The binder covers a mostly helical surface of a phage portal protein from Paenibacillus. Two target helices present a patch of nonpolar and aromatic side chains, with acidic residues along one edge and a short polar loop at the other.

Target sequence: MSKAKNTKLTLAALIEKKAAREVRANRTEEVFVDSLDGMLTLSVPPKDIVYKSIDMQQEGNSVADTMYSNALVIYHSVELFRDPELLKAYEVSDNIEIVSKILEPYEVNDIAVKVLELGGYSKPGATQADLKN

The starting design is an 83-residue minibinder: SDARRAESIRRFLDQIVRIYERRQRRAEAAGDLELAEELAEAEGVAEYIRDALEDFGRGESDFDPVEELFYEFIDRSADELLQ

Here is the predicted structure of the unmutated complex.
């Protein structure tokens, strides 16, 4: 169906848009991690996790705050890092910290960017309004 | 590869420099000149390592010594400047 510029939204159209949004939310991407000599599968994290990460970076002025916010989105993007057996093996008290125990600091930074891009939250050209100037 | 890792480290250091610049400006505005100077010194170390990564990219140095400097910087920053 054509999407005219002035087309009034209907209930059916909004329901259909929900299905399209769910398809985008289920996207995955594989990334090679040099320090691990292997691939990780990234998925789109929940919106509330992304917004929390953005808020933490805007409120914080330290490298630690930035790294934790990056670890947060990665933790919710990488199913392997949420595995209870792995979490127990790394003996983390805060589960989010497993990300920084496994990945190098620069990998945490790079992978967090890729996770956000997969979800459409960052440049280049993926997000127009709500996250970026 | 060492080249890919070097570029990743460089991007990370760019972010660290921006964070330290922001904190430095806020410290200066608040009149905390001792903190501002400490942040400027940390920023300078990050910039030095970034320059060394550029030397590696031009074939003028080895990667391992630069990577070692980077980890020393991170360890020091975690203990003293990442509060």
């Amino acid at each position: 169906m054509s999407k005219a510029k002035n087309t009034k939204l209907t209930l059916a159209a909004l329901i259909e848009k929900k299905a399209a949004r769910e398809v985008r939310a289920n996207r995955t991407e594989e990334v090679f991690v040099d320090s691990l000599d292997g691939m990780l599968t990234l998925s789109v994290p929940p919106k509330d996790i992304v917004y929390k990460s953005i808020d933490m970076q805007q409120e914080g002025n330290s490298v630690a705050d930035t790294m934790y916010s990056n670890a947060l989105v990665i933790y919710h993007s990488v199913e392997l890092f949420r595995d209870p057996e792995l979490l127990k093996a790394y003996e983390v008290s805060d589960n989010i910290e497993i990300v920084s125990k496994i990945l190098e600091p620069y990998e945490v930074n790079d992978i967090a960017v890729k996770v956000l891009e997969l979800g459409g939250y960052s440049k280049p050209g993926a997000t127009q309004a709500d996250l970026k100037n | 590869s060492d080249a890919r890792r070097a570029e990743s480290i460089r991007r990370f250091l760019d972010q660290i420099v921006r964070i330290y610049e922001r904190r430095q400006r806020r410290a200066e505005a608040a009149g905390d000149l001792e903190l501002a100077e400490e942040l400027a010194e940390a920023e300078g170390v990050a910039e030095y390592i970034r320059d060394a990564l550029e030397d590696f990219g031009r074939g003028e140095s080895d990667f391992d010594p630069v990577e070692e400097l980077f980890y020393e910087f991170i360890d020091r920053s975690a203990d003293e400047l990442l509060q």

All structures and effects on binding described here are computed predictions, presumably reasonable guesses, and none has been measured.

At the start, binder helix 1 supplies most of the interface. Its R4 and R11 form salt bridges with target D34 and D110, respectively, while its S8, I9 and F12 gather around target Y106. Further along, binder I16, I19 and Y20 meet target V63, and binder R22, R23 and R26 reach target N61 in the loop. Helix 3 adds F70 against target Y106 and Y71 against target E104.

The first variant, Y71Q+Q83N, is predicted to destabilize the complex relative to the starting design. Binder Y71 lies against target E104 and hydrogen-bonds to it, whereas the terminal Q83 has no lasting contact. The variant cannot be placed reliably on the target, so its new contacts are unknown. Losing the tyrosine ring is the likelier cause, though neither substitution is tested alone. The starting design remains the incumbent.

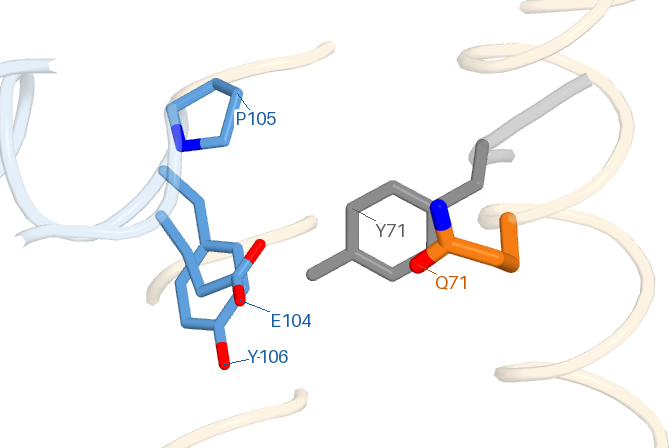
Binder substitution Y71Q, with the old side chain in gray, the new one in orange, and target E104, P105 and Y106 in blue. In every panel, a dashed line is a polar contact in that particular model; the text counts only contacts that most of the models share.

With F12I+Q15I, the modelled interface deteriorates. In the incumbent, binder F12 sits among target M67, P105, Y106 and N109, and binder Q15 only brushes target T66, N70 and N109. Both become β-branched isoleucines, which may fit poorly here and cannot hydrogen-bond through their side chains. No dependable binding arrangement emerges to check either idea, and the pair is dropped.

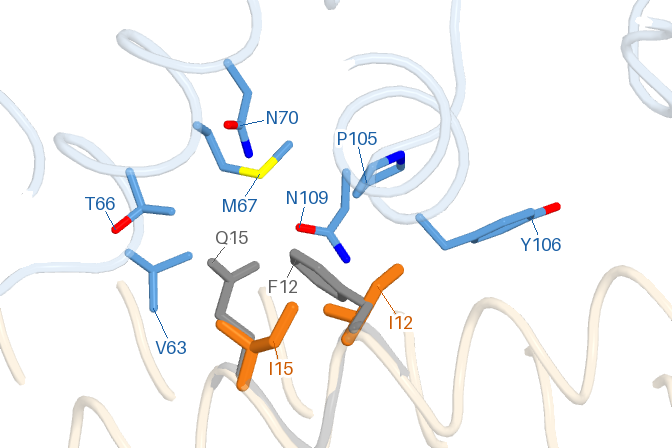
F12I+Q15I laid onto the earlier design's pose, near target T66, M67, N70, P105, Y106 and N109.

I9M+F12L improves the modelled interface greatly. Binder M9 rests against target Y106, as I9 does before it. Binder L12 retains target P105, Y106 and N109 but gives up M67. Elsewhere, binder I74 now meets target P105, and binder L81 meets target S62. A flexible methionine and a smaller leucine may let the binder settle closer, bringing its C-terminal portion onto the target. This variant becomes the incumbent.

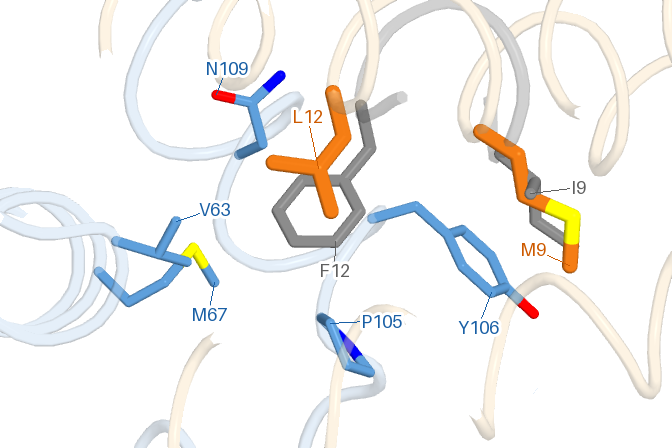
I9M+F12L on the binder, with target V63, M67, P105, Y106 and N109.

Q15N+R23L, further along helix 1, is predicted to stabilize the complex. In the incumbent, binder Q15 hydrogen-bonds to target K123; the shorter N15 bonds to target N109 instead, beside the nonpolar core. Binder L23 stays against target N61 without the arginine's hydrogen bond to that residue's backbone, and binder I19 loses touch with target S62. The new amide pairing may outweigh these losses, but the credit cannot be divided between the substitutions. Both are carried forward.

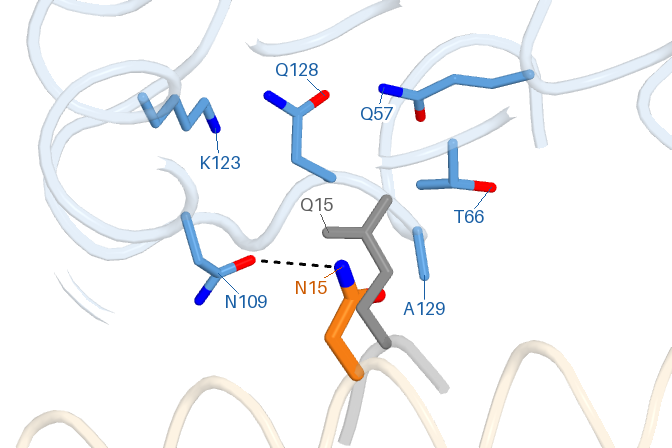
Q15N on the binder, with target residues including T66, N109 and K123.

L12F restores the original phenylalanine on its own, and the modelled interface deteriorates. The ring keeps leucine's contacts with target P105, Y106 and N109 and reaches M67 as well, so touching more of the target does not guarantee a better fit. A rigid aromatic ring may be too bulky for this site. L12 stays, and this isolated comparison suggests that it contributes to the earlier gain from I9M+F12L.

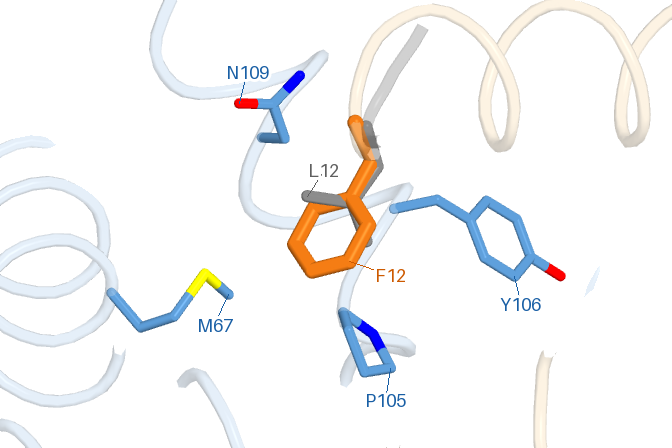
L12F on the binder, among target M67, P105, Y106 and N109.

S8V+R18Q is predicted to destabilize the complex severely. The incumbent's S8 nestles against target Y106 and hydrogen-bonds to target D110, while its R18 lies along target A129 and forms a salt bridge with target D130. Valine has no hydroxyl and glutamine no charge, so neither can reproduce the original polar interaction. Either loss could matter, but the variant's position on the target is too uncertain to say more. It is set aside.

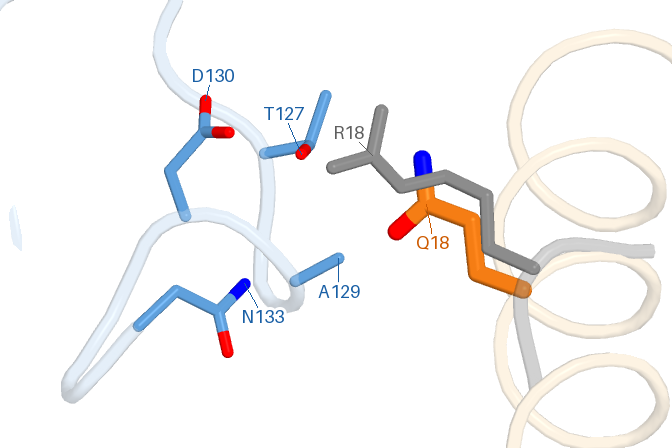
R18Q, with the variant superimposed on the earlier design's pose, beside target T127, A129, D130 and N133.

Under R18L+L23K, the modelled interface deteriorates. Binder L18 still touches target A129 but cannot pair with target D130. Binder K23 keeps the contact with target N61 and recovers a hydrogen bond to its backbone. Meanwhile, binder N15 gains contact with target K132, and binder R26 loses its bond to the backbone of target Q58. The missing salt bridge plausibly costs more than the new contacts return, although the change at position 23 may share the blame. The incumbent stands.

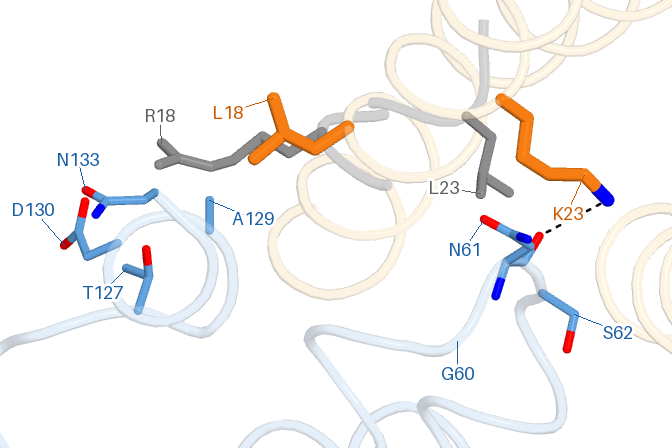
R18L+L23K on the binder, with target G60, N61, S62, A129 and D130.

The single substitution L12Y is predicted to destabilize the complex. Like phenylalanine, tyrosine adds target M67 to the contacts with P105, Y106 and N109, and binder R5 also comes to rest against target D34. Both aromatic residues thus fare worse than leucine in the same background, which points to the size or flat shape of the ring as the likely problem. Leucine is retained.

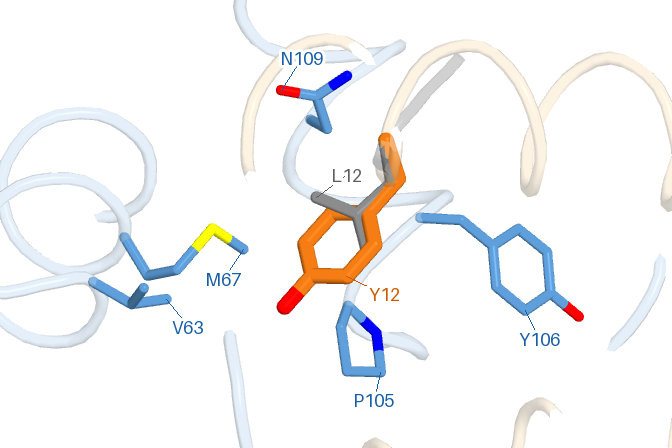
L12Y on the binder, surrounded by target V63, M67, P105, Y106 and N109.

Next comes Y20D+R26K, with which the modelled interface deteriorates. Binder Y20 covers target V63, whereas the short, charged D20 hardly reaches it. Binder R26 hydrogen-bonds to target N61 and to the backbone of target Q58 and G60; K26 keeps only the link to N61. Arginine's broad guanidinium group can bridge loop carbonyls more readily than lysine's amine, and aspartate is a poor partner for valine, so both substitutions may contribute. Neither is kept.

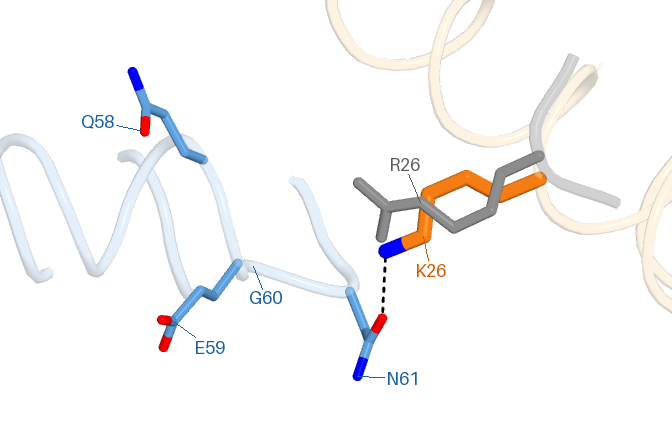
R26K on the binder, next to target Q58, E59, G60 and N61.

R4K+R11Y makes the modelled interface deteriorate sharply. The salt bridges from binder R4 to target D34 and from binder R11 to target D110 disappear. K4 merely grazes D34 despite keeping the positive charge, and Y11 makes only glancing contact with target N109 and D110. These charge pairs probably help hold the beginning of helix 1 against the target's acidic edge, though their separate contributions are unknown. Both arginines stay.

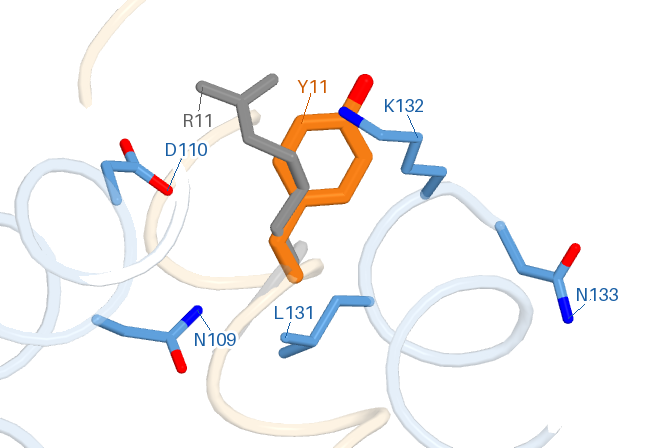
R11Y on the binder, with target N109, D110, L131, K132 and N133.

M9L+L12N is predicted to destabilize the complex by a wide margin. In the incumbent, both binder residues lean on target Y106, and L12 also meets target P105 and N109. The variant has no trustworthy placement from which to read contacts. Asparagine is close to leucine in size, but burying its polar amide in this largely nonpolar site is probably costly. An additional effect of M9L cannot be excluded, and the incumbent is unchanged.

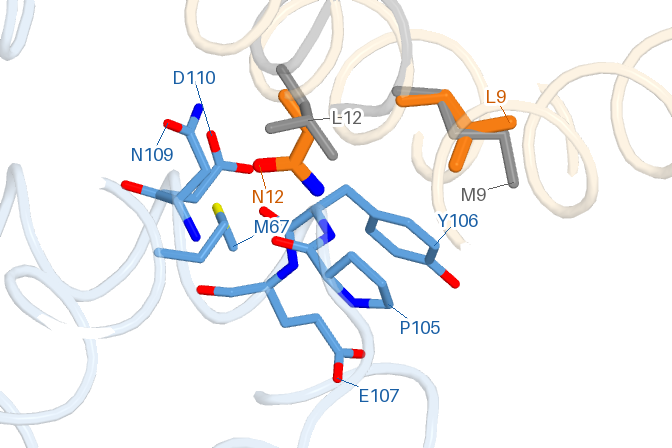
M9L+L12N overlaid on the earlier design's pose, near target M67, P105, Y106, N109 and D110.

With A78L, in helix 3, the modelled interface improves. Binder A78 has no consistent contact with the target, but the longer leucine reaches target V63, A64 and M67, and the neighbouring binder S77 now touches V63 too. Because the substitution comes alone, the gain belongs to it. The likely reason is that leucine buries nonpolar surface that alanine cannot reach, widening the interface beside helix 1. This variant becomes the incumbent.

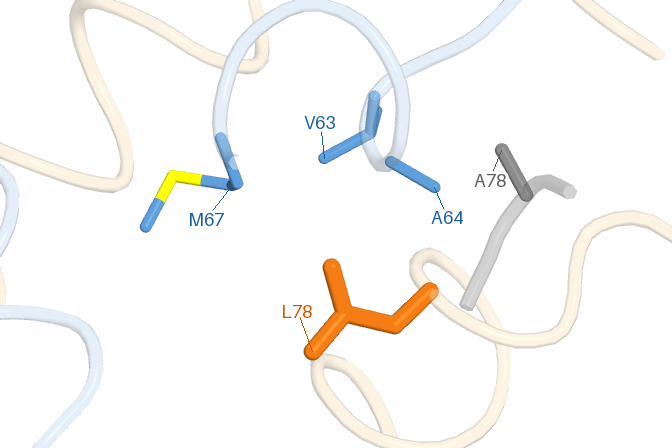
A78L, with the old binder laid onto the new pose, beside target V63, A64 and M67.

S1H+S8N is predicted to destabilize the complex strongly. Binder position 1 only skims target D34, whether it is serine or histidine. Binder N8 remains against target Y106 but loses serine's hydrogen bond to target D110, making it the more likely cause. Both variants that replace S8 fare much worse, consistent with a need for a small hydroxyl there, although each carries a second substitution. The incumbent is kept.

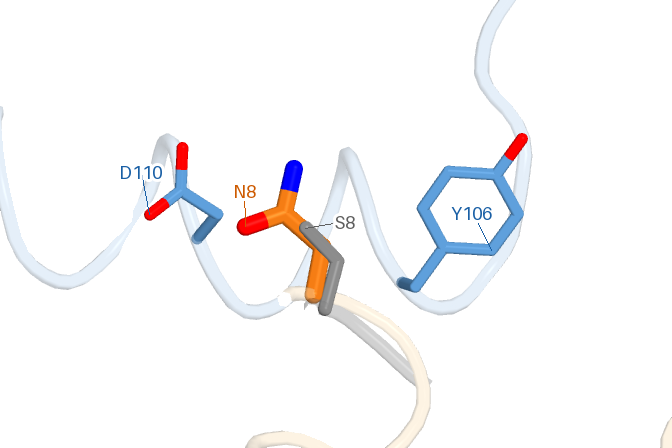
S8N on the binder, with target Y106 and D110.

The modelled interface deteriorates steeply with F70S+E80V.

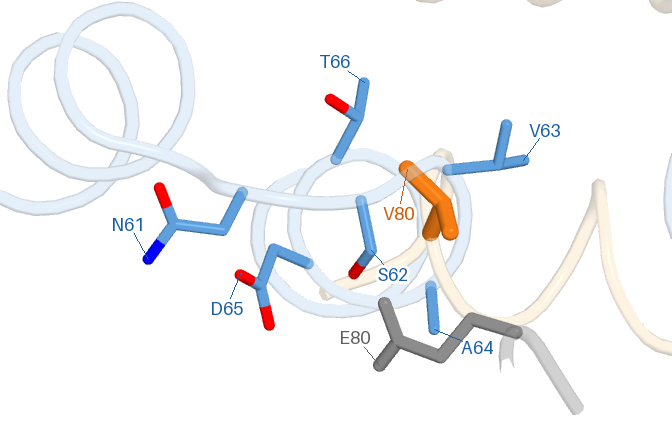
E80V, with the variant placed on the earlier design's pose, near target N61, S62, V63, A64 and D65.

R22N+D55A leaves the modelled interface essentially unchanged. Binder R22 hydrogen-bonds to the backbone of target Q57, and the shorter N22 has no persistent contact. Position 55, in binder helix 2, does not engage the target with either side chain. The bond to Q57 therefore appears dispensable, unless D55A compensates in a way the contacts do not show. The variant is not adopted.

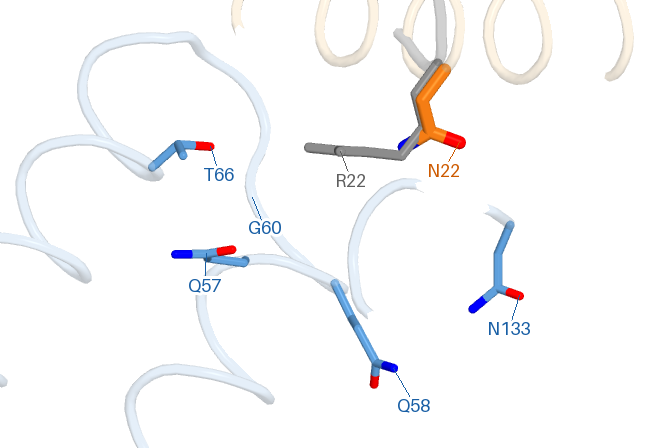
R22N on the binder, with target Q57, Q58, G60, T66 and N133.

D14E is predicted to leave the stability of the complex about the same. Binder D14 in helix 1 has only a marginal contact with target A129, and E14 makes no steady one. Lengthening the side chain while keeping its charge seems to matter little at this peripheral position, and D14 stays.

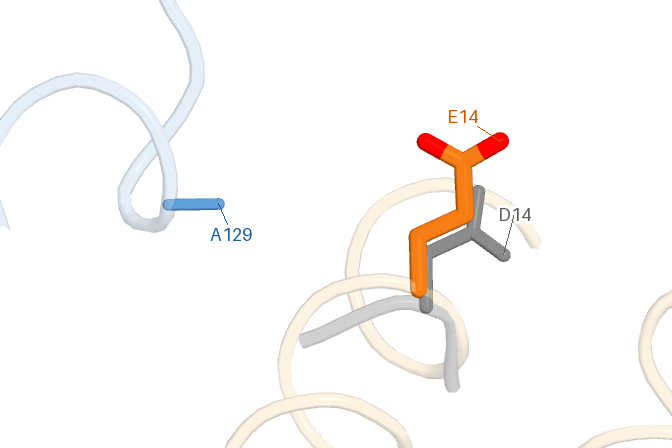
D14E on the binder, near target A129.

The best design overall is the A78L variant, which carries I9M+F12L+Q15N+R23L+A78L relative to the start. Its modelled interface is greatly improved over the starting one and is predicted with confidence.

Final sequence: SDARRAESMRRLLDNIVRIYERLQRRAEAAGDLELAEELAEAEGVAEYIRDALEDFGRGESDFDPVEELFYEFIDRSLDELLQ

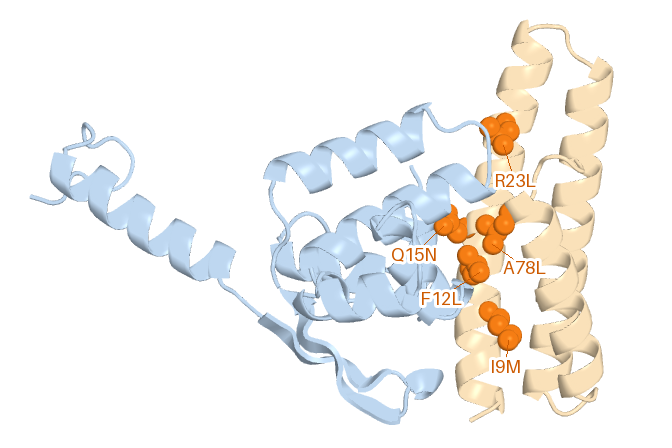
The whole final complex, with the target in pale blue, the binder in pale orange, and side chains that differ from the start as orange spheres.

The predictions favor a nonpolar core with polar contacts at both ends. Around target P105 and Y106, they favor leucine at binder position 12, which also reaches target M67 in the final model, supported by binder M9, F70 and I74. Target V63 is covered by binder I16, I19 and Y20, and leucine at binder position 78 extends that cover to target A64 and M67. The leucines at 12 and 78 have the clearest support, since single substitutions test them.

The polar preferences are inferred from paired substitutions. The favored designs keep binder R4 and R11 opposite target D34 and D110, a small hydroxyl at binder position 8 for D110, and binder Y71 at target E104. They also place binder N15 at target N109, with binder L23 and R26 against the loop around target N61. Binder R18 seems worth keeping, although its salt bridge is absent from the final interface, while binder positions 14, 22 and 55 tolerate the changes tried. The predictions argue against aromatic or polar residues at position 12, against trading the rings at 20, 70 and 71 for smaller polar side chains, and against removing the groups that pair with the target's acidic edge.